# Editing a nanobody against Baseplate protein X

Target, Baseplate protein X (possibly a single domain of it): MTIYISKEGDQIDDIAYRYYNGMPGAYEAVLKANRGLSSRPHPLEAGVEIQLPPLEPPAETQEINLWD

Starting nanobody: QLQLQESGPGLVKPSETLSLTCTVSGGSVSSSDYAWGWIRQPPGKGLEWIGHIFGGTGKSYNPSLENRVTISVDTSKNQFSLKLSSVTAADTAVYYCAREEYFDDSYDLPFIDYRGQGTLVTVSS

The two are predicted to dock like this:
């Protein structure tokens, strides 16, 4: 899983936009993978570890579990 | 599967040089698609990027450390190394080697896709 280490003044939405090249759902995926990140003071201080999960089509596209 | 493993002394005396090596397996340290770098975390503090090497010769170091840091590559052993000179107690930290996705021209803190388990280095008399 890719990690970004913040610099002073970073904003989560900008990090997500830069890494995922504007892919929809990127910001939400980052928040989901980083518990409590949305509650931290913003803009971020330096040295915060941010996990950047792989983005895939929504699982429900495959998992609308059409098997049940 | 890519793996990174730090090795080196866990105890270094003040004023001496901290020297660590990262052994890369499951990938090539000479790949031009990646940078190979070092980060550290002092006890009770955030992570600090130290620097990286890319393209075999391109180097970038944290400005606060750059006069004390050397990062080098040994392609024959598939390893890269950190030397940090003139250490003090402030250099006590867990040190990690890392592979970085090269994210173009900014040289801001890079995106790390693999990291070693880390090795504690204590600077003490």
């Amino acid at each position: 899983m890719t990690i970004y280490i913040s610099k002073e003044g970073d904003q989560i939405d900008d990090i997500a936009y830069r890494y995922y090249n504007g892919m929809p759902g990127a910001y939400e995926a980052v928040l989901k993978a980083n518990r409590g990140l949305s509650s931290r003071p913003h803009p971020l201080e330096a040295g915060v570890e941010i996990q950047l999960p792989p983005l895939e089509p929504p699982a429900e596209t495959q998992e609308i579990n059409l098997w049940d | 599967q890519l793996q990174l493993q730090e090795s080196g002394p866990g105890l270094v005396k003040p004023s001496e040089t901290l020297s660590l090596t990262c052994t890369v397996s499951g990938g090539s340290v000479s790949s031009s698609d990646y940078a190979w770098g070092w980060i550290r975390q002092p006890p009770g503090k955030g992570l600090e990027w130290i620097g990286h090497i890319f393209g075999g010769t391109g180097k970038s170091y944290n400005p606060s450390l750059e006069n004390r840091v050397t990062i080098s590559v040994d392609t024959s052993k598939n390893q890269f190394s950190l030397k940090l000179s003139s250490v003090t107690a402030a250099d006590t930290a867990v040190y990690y080697c890392a592979r970085e996705e090269y994210f173009d021209d900014s040289y801001d803190l890079p995106f790390i896709d693999y990291r070693g388990q880390g090795t504690l280095v204590t600077v003490s008399s």

Residues are numbered sequentially along each chain, not by an antibody scheme. Target residues are always labelled as such, and all others belong to the nanobody.

The site centres on a target strand, Ile3, Tyr4 and Ile5, with target Lys7 in the following loop and target Ile15, Arg18 and Tyr19 on a helix. The nanobody reaches it mainly through CDR3, its third binding loop, while framework residues Ile39 and Leu47 rest against target Ile5.

Every structure and binding outcome here is a computed prediction, not a measurement. Each step edits the baseline, meaning the best design so far, and its edits are kept only if the variant ranks better.

## CDR3 along the target strand

Step 1 changes Phe111 to Asp, and the variant ranks worse. The phenylalanine lies against target Tyr4, Tyr19 and Leu52, whereas with aspartate the nanobody cannot be placed reliably. A short, charged side chain probably covers this nonpolar patch poorly and is costly to strip of water.

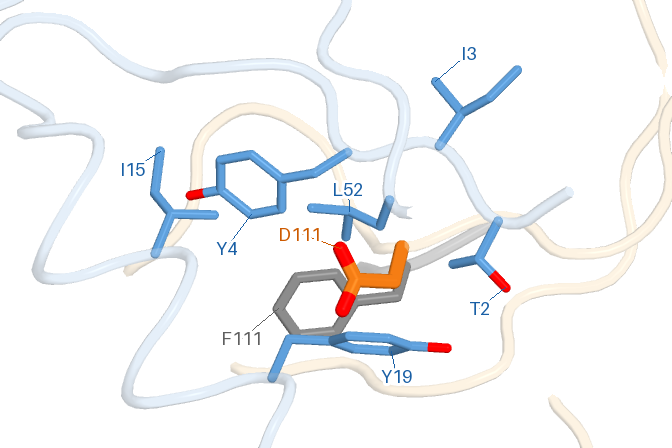
Phe111 to Asp, overlaid on the baseline pose near target Tyr4, Tyr19 and Leu52, with the old side chain gray, the new one orange and target residues blue. Each close-up shows one of several predicted models, with close polar atoms joined by dashes; the text goes by what most predictions agree on, which may be fewer bonds.

In step 2, Ile112 to Arg gives a poorer predicted binder. Ile112 makes a backbone-to-backbone hydrogen bond with target Ile3 and nestles against target Ile3 and Ile5. The variant has no trustworthy pose, plausibly because a long, charged side chain is ill suited to two hydrocarbon neighbours.

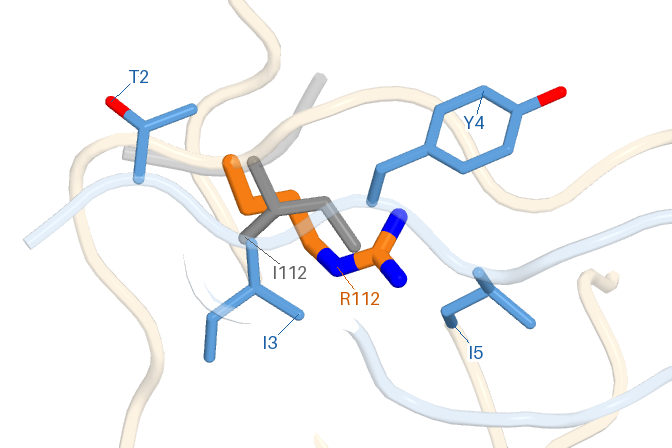
Ile112 to Arg, overlaid on the baseline pose beside target Ile3 and Ile5.

Asp108 to Gln, in step 3, ranks about the same. The aspartate forms a salt bridge with target Lys7, while neutral glutamine finds no lasting partner. That bridge seems to contribute little, as is common when water competes for the charges.

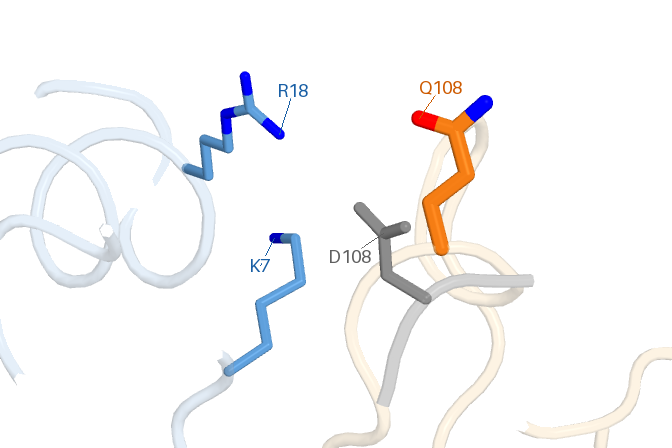
Asp108 to Gln, with target Lys7 and Arg18.

Step 4 takes Ile112 to Serine's small polar side chain (Ile112 to Ser) and is inferior by the score. Isoleucine's contacts with target Ile3 and Ile5 give way to an uncertain placement. Serine has the same backbone groups for hydrogen bonding, so the loss of nonpolar bulk is a likely cause.

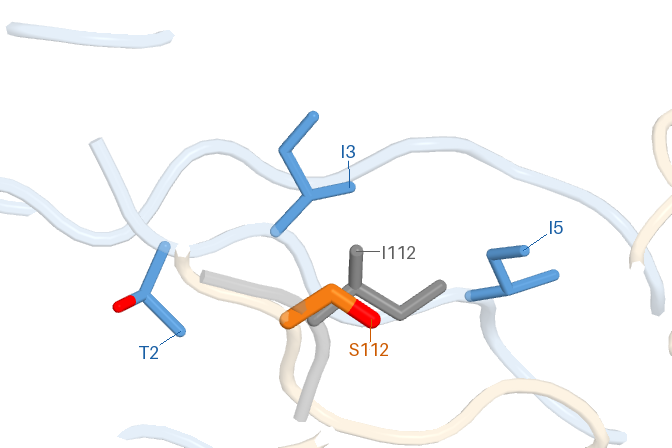
Ile112 to Ser, overlaid on the baseline pose near target Thr2, Ile3 and Ile5.

With Phe103 to Asp in step 5, the ranking is essentially unchanged. Neither side chain holds a steady contact with the target, which may be why this CDR3 position accepts so drastic a change in chemistry.

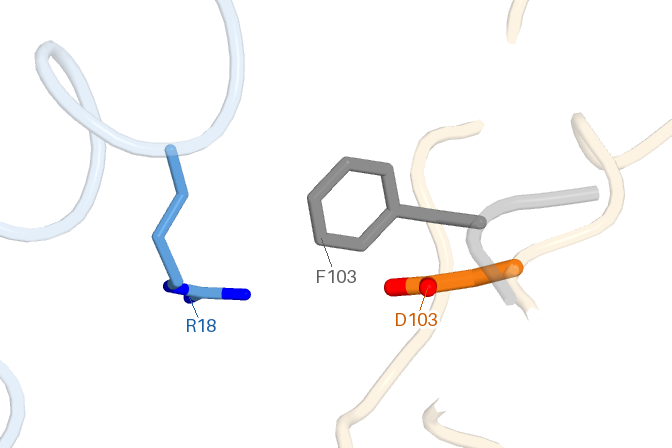
Phe103 to Asp, with target Arg18.

Step 6, Ile112 to Leu, leaves the nanobody less likely to bind, by the model. Where isoleucine fits against target Ile3 and Ile5, leucine yields no dependable pose. The two are equal in size and both nonpolar, which points to shape: isoleucine branches at the carbon next to the backbone, a geometry that favors extended strands.

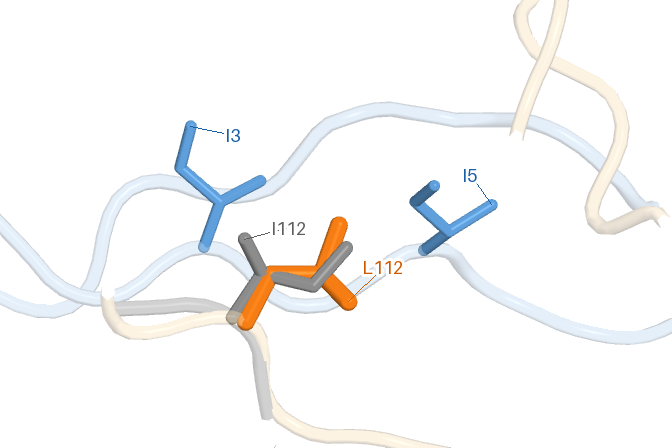
Ile112 to Leu, beside target Ile3 and Ile5.

Step 7 combines Asp108 to Thr, Phe111 to Val and Asp113 to Tyr, and ranks worse. In the baseline, Asp108 pairs with target Lys7, Phe111 covers its nonpolar patch, and Asp113 grazes target Met1 and Thr2. The variant's placement is unclear. Step 1 makes the lost ring a suspect, but these edits are not separated.

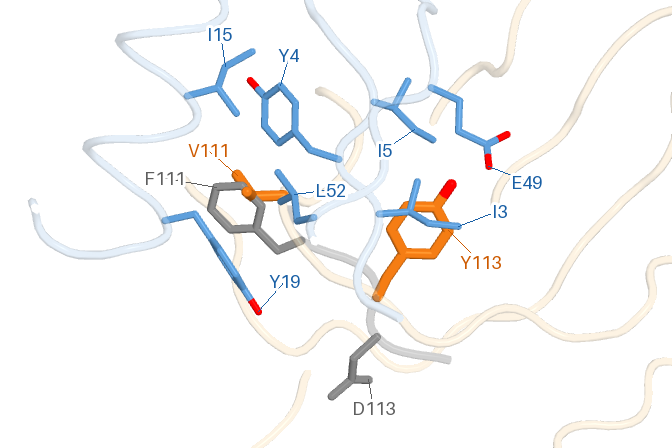
Phe111 to Val and Asp113 to Tyr, overlaid on the baseline pose near target Ile3, Tyr4, Tyr19 and Leu52.

In step 8, Leu109 to Met gives a better predicted binder. Leucine leans on target Lys7, and methionine keeps that contact while adding target Tyr4. Its flexible, unbranched side chain probably reaches the ring more easily, and sulfur sits well against aromatic surfaces. Met109 enters the baseline.

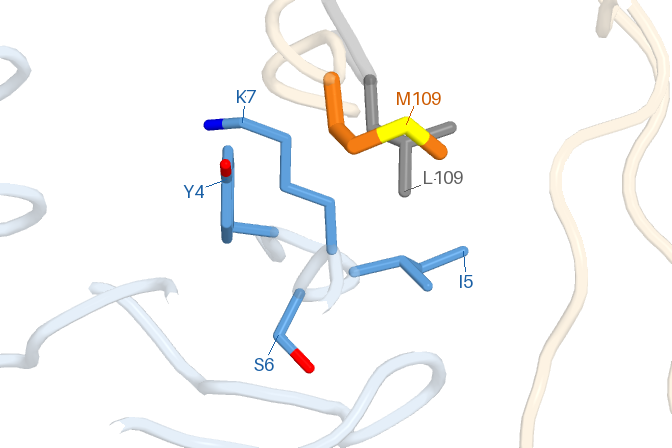
Leu109 to Met, with target Tyr4 and Lys7.

## CDR3 between strand and helix

Step 9 changes Glu101 to Ile and comes out about level with the baseline. Glutamate hydrogen-bonds to target Thr2 and Tyr19 and also rests on that tyrosine. Isoleucine keeps only the packing, while Asp105 gains a salt bridge with target Arg18. The gain may offset the losses, and the edit is not kept.

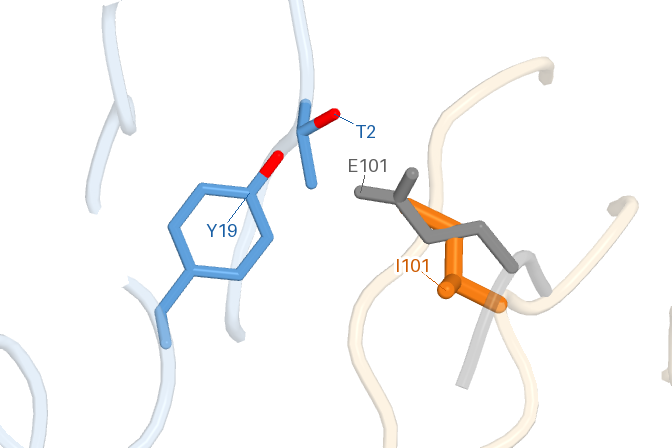
Glu101 to Ile, with target Thr2 and Tyr19.

Step 10 tries Ile112 to Leu alongside Met109, and it ranks far worse. In this baseline, isoleucine has both its backbone bond and its packing with target Ile3. Leucine again produces no credible pose, so methionine does not appear to relax the demand for shape.

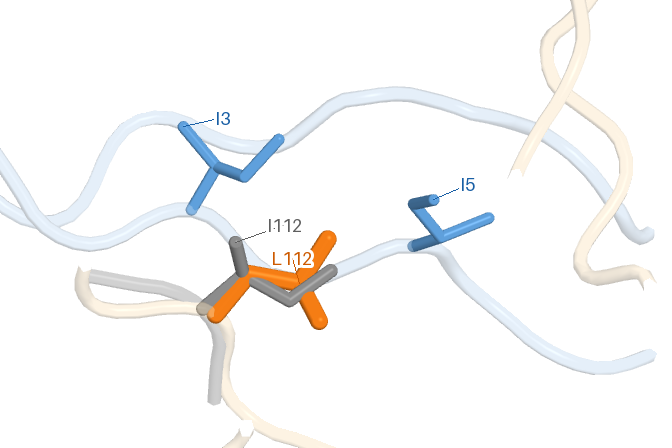
Ile112 to Leu, near target Ile3 and Ile5.

Tyr107 to His, Pro110 to Ala and Phe111 to Pro make up step 11, a far poorer predicted binder. Tyr107 only brushes target Lys7, and Pro110 the target strand, whereas Phe111 is well packed. The new contacts cannot be read reliably. Proline at 111 removes the aromatic ring and constrains the backbone beside Ile112, a plausible cause that is not isolated here.

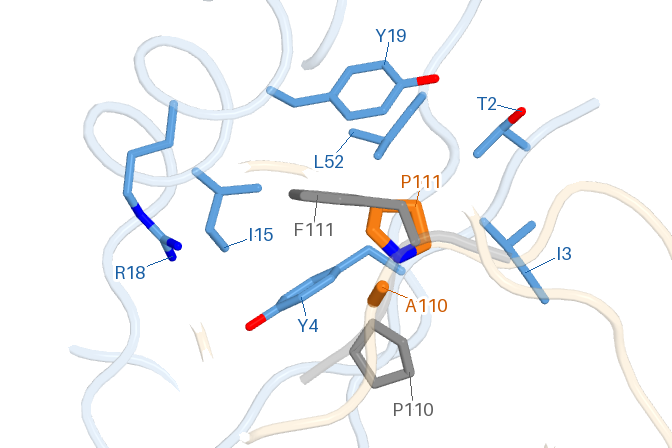
Phe111 to Pro and Pro110 to Ala, with target Tyr4, Tyr19 and Leu52.

By the score, Ile112 to Thr in step 12 is far inferior. The baseline's hold on target Ile3 gives way to an unsettled complex. Threonine branches as isoleucine does but is smaller and carries a hydroxyl, suggesting that branching alone is not enough.

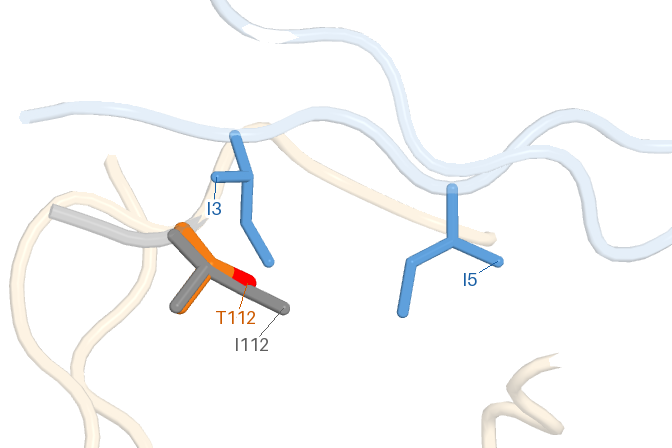
Ile112 to Thr, beside target Ile3 and Ile5.

Step 13 brings Met109 to Phe, Ile112 to Thr and Asp113 to Asn, and the result is much less likely to bind, by the model. The original residues meet target Tyr4 and Lys7, target Ile3 and, faintly, the target's first two residues, but the variant has no secure placement. Thr112 alone causes a large drop, so little can be inferred about the other edits.

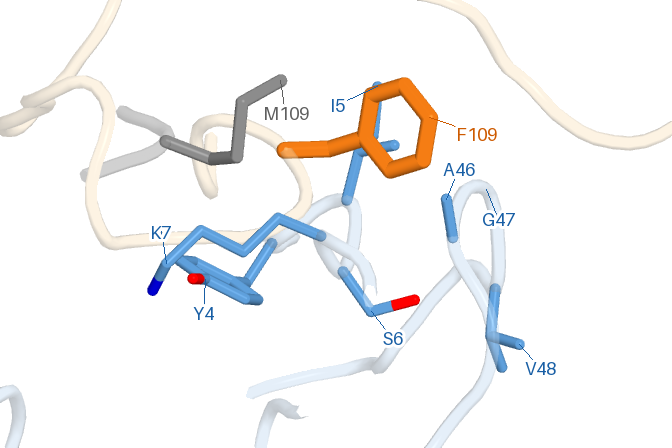
Met109 to Phe, overlaid on the baseline pose near target Tyr4 and Lys7.

In step 14, Glu101 to Phe, Ile112 to Leu and Asp113 to Ala together rank far worse. The edits remove the side chain that hydrogen-bonds to target Thr2 and Tyr19, reshape the one on target Ile3 and trim a marginal contact. No convincing pose emerges, and Leu112 could account for that by itself.

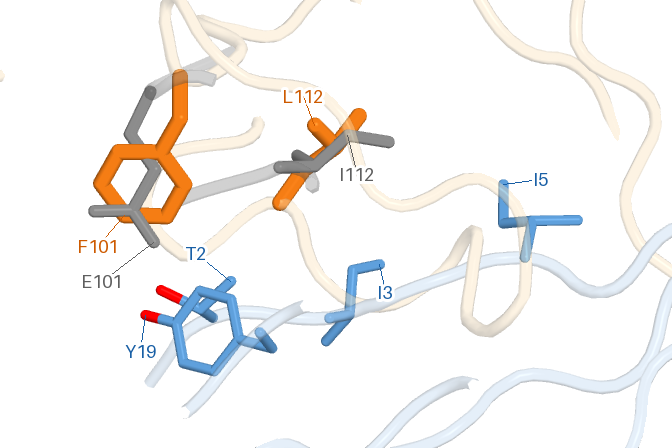
Ile112 to Leu and Glu101 to Phe, overlaid on the baseline pose near target Thr2, Ile3, Ile5 and Tyr19.

Step 15, with Glu101 to Asn, Pro110 to Ile and Ile112 to Trp, is far inferior by the score. Glu101 reaches target Thr2 and Tyr19, and the other two lie along the target strand, but their replacements' contacts are uncertain. Tryptophan may be too bulky beside target Ile3, although any of the edits could contribute.

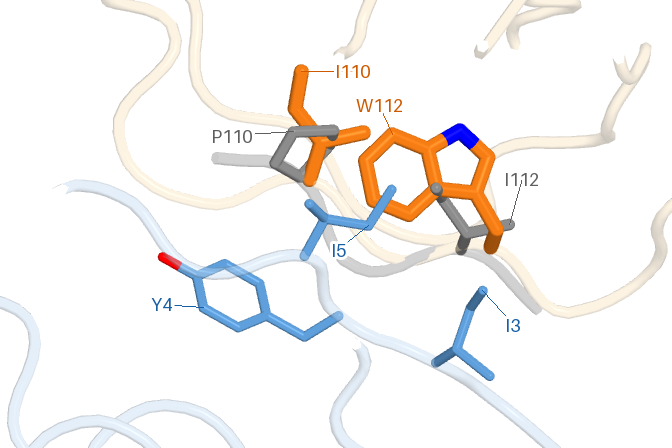
Ile112 to Trp and Pro110 to Ile, with target Ile3, Tyr4 and Ile5.

## The target helix and the edge of the interface

Step 16 combines Gly58 to Asp, Phe103 to Val and Pro110 to Ala, and is superior by the score. Position 58, in CDR2, has no stable target contact before or after. Val103 settles against target Arg18 and Tyr19, where phenylalanine had no steady partner, and the light touch of position 110 on the strand narrows to target Tyr4.

Elsewhere, Asp104 gains a salt bridge with target Arg18, Phe111 reaches target Ile15, and Glu101 loses its contacts with target Thr2 and Tyr19. CDR3 seems to have shifted against the helix, though no single edit can take the credit. All three enter the baseline.

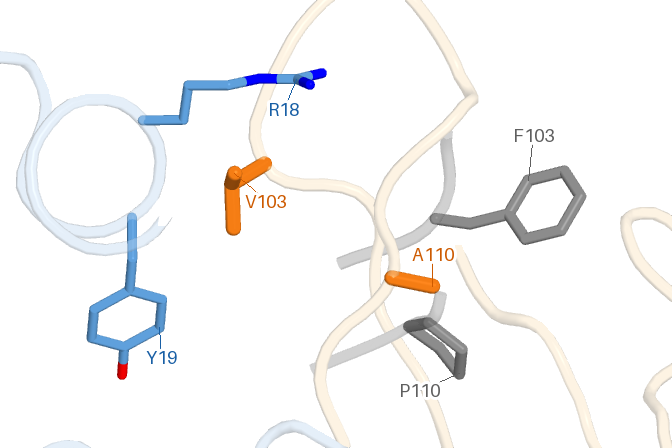
Pro110 to Ala and Phe103 to Val, with target Arg18 and Tyr19.

Ser60 to Asp, in step 17, leaves the ranking about where it was and is not kept. Neither residue at this CDR2 position engages the target consistently. Phe111 loses its packing with target Tyr4, Ile15 and Leu52, and the contacts do not explain why that carries no clear penalty.

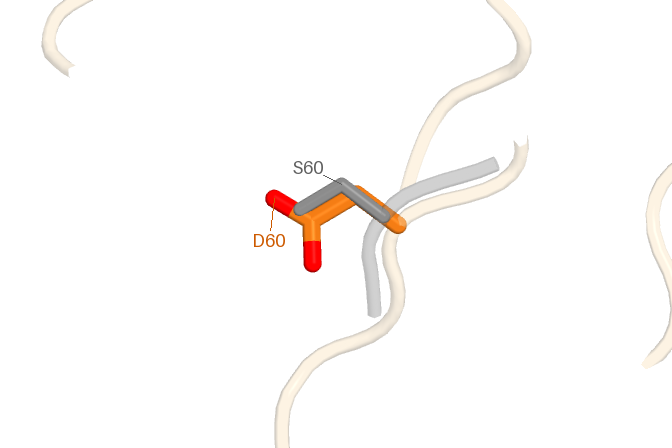
Ser60 to Asp, with no target residue close enough to draw.

Step 18 applies Glu101 to Ile to the current baseline, making it more likely to bind, by the model. Neither residue now holds a target contact, so the contacts offer no direct explanation. Unlike in step 9, glutamate has no hydrogen bonds to the target to give up, which may make it cheaper to replace. Ile101 is carried forward.

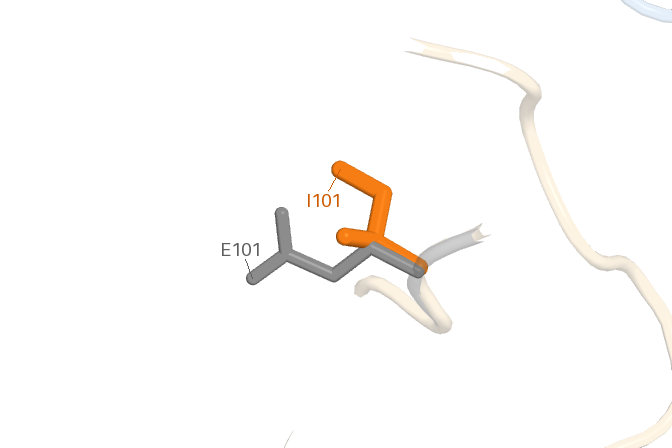
Glu101 to Ile, with no target residue near enough to show.

In step 19, Asp104 to Trp gives a poorer predicted binder. The salt bridge with target Arg18 is exchanged for a hydrogen bond to the backbone of target Tyr19 and packing against target Asn21. These new contacts apparently do not make up for the charge pair, and Asp104 stays.

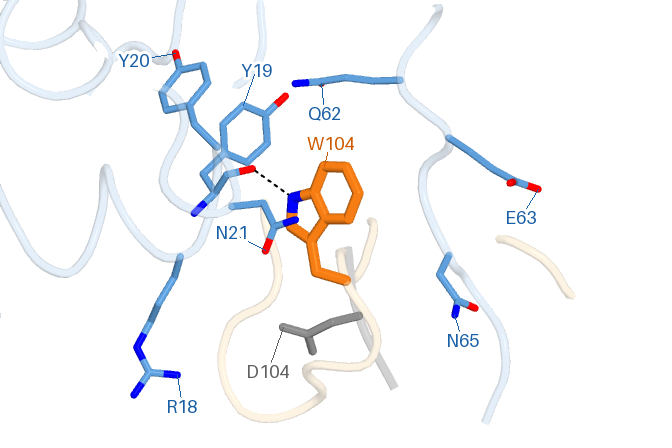
Asp104 to Trp, with the baseline nanobody overlaid on the new pose near target Arg18, Tyr19 and Asn21.

## The whole interface

The best design is the one from step 18, which ranks far better than the start and has a confidently predicted interface. It carries Gly58 to Asp, Glu101 to Ile, Phe103 to Val, Leu109 to Met and Pro110 to Ala.

Final nanobody: QLQLQESGPGLVKPSETLSLTCTVSGGSVSSSDYAWGWIRQPPGKGLEWIGHIFGGTDKSYNPSLENRVTISVDTSKNQFSLKLSSVTAADTAVYYCAREIYVDDSYDMAFIDYRGQGTLVTVSS

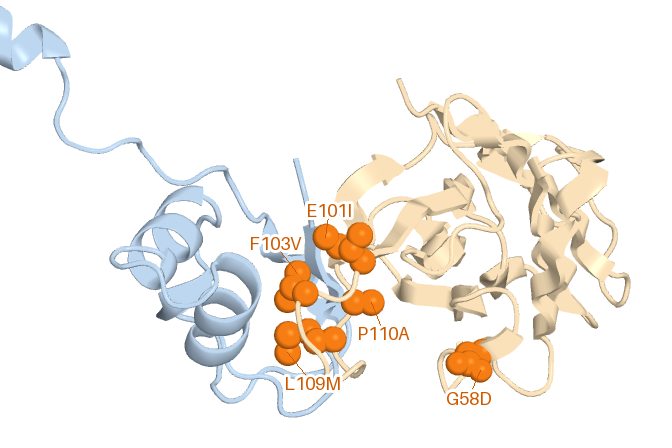
The final complex, with the target pale blue, the nanobody pale orange and the side chains that differ from the start as orange spheres.

The predictions favor a closely fitted nonpolar core on the target strand. Position 112 calls for isoleucine, bonded through its backbone to target Ile3 and packed against target Ile3 and Ile5. Position 111 does best with its aromatic ring among target Tyr4, Tyr19 and Leu52. Flexible methionine suits position 109, where it ends up against target Tyr4, Ile15 and Arg18, while framework Ile39, Leu47 and Trp49 surround target Ile5.

At the helix, the favored design places the small, nonpolar Val103 on target Tyr19, although that edit is never tested alone, and an acidic side chain at 104 opposite target Arg18. Asp108 also pairs with that arginine and makes a backbone hydrogen bond with target Lys7. At 101, isoleucine is preferred once glutamate has lost its target partners.

The changes to avoid, by these predictions, are charged, polar or differently branched side chains at 112, loss of the aromatic ring at 111, and trading the charge at 104 for aromatic bulk.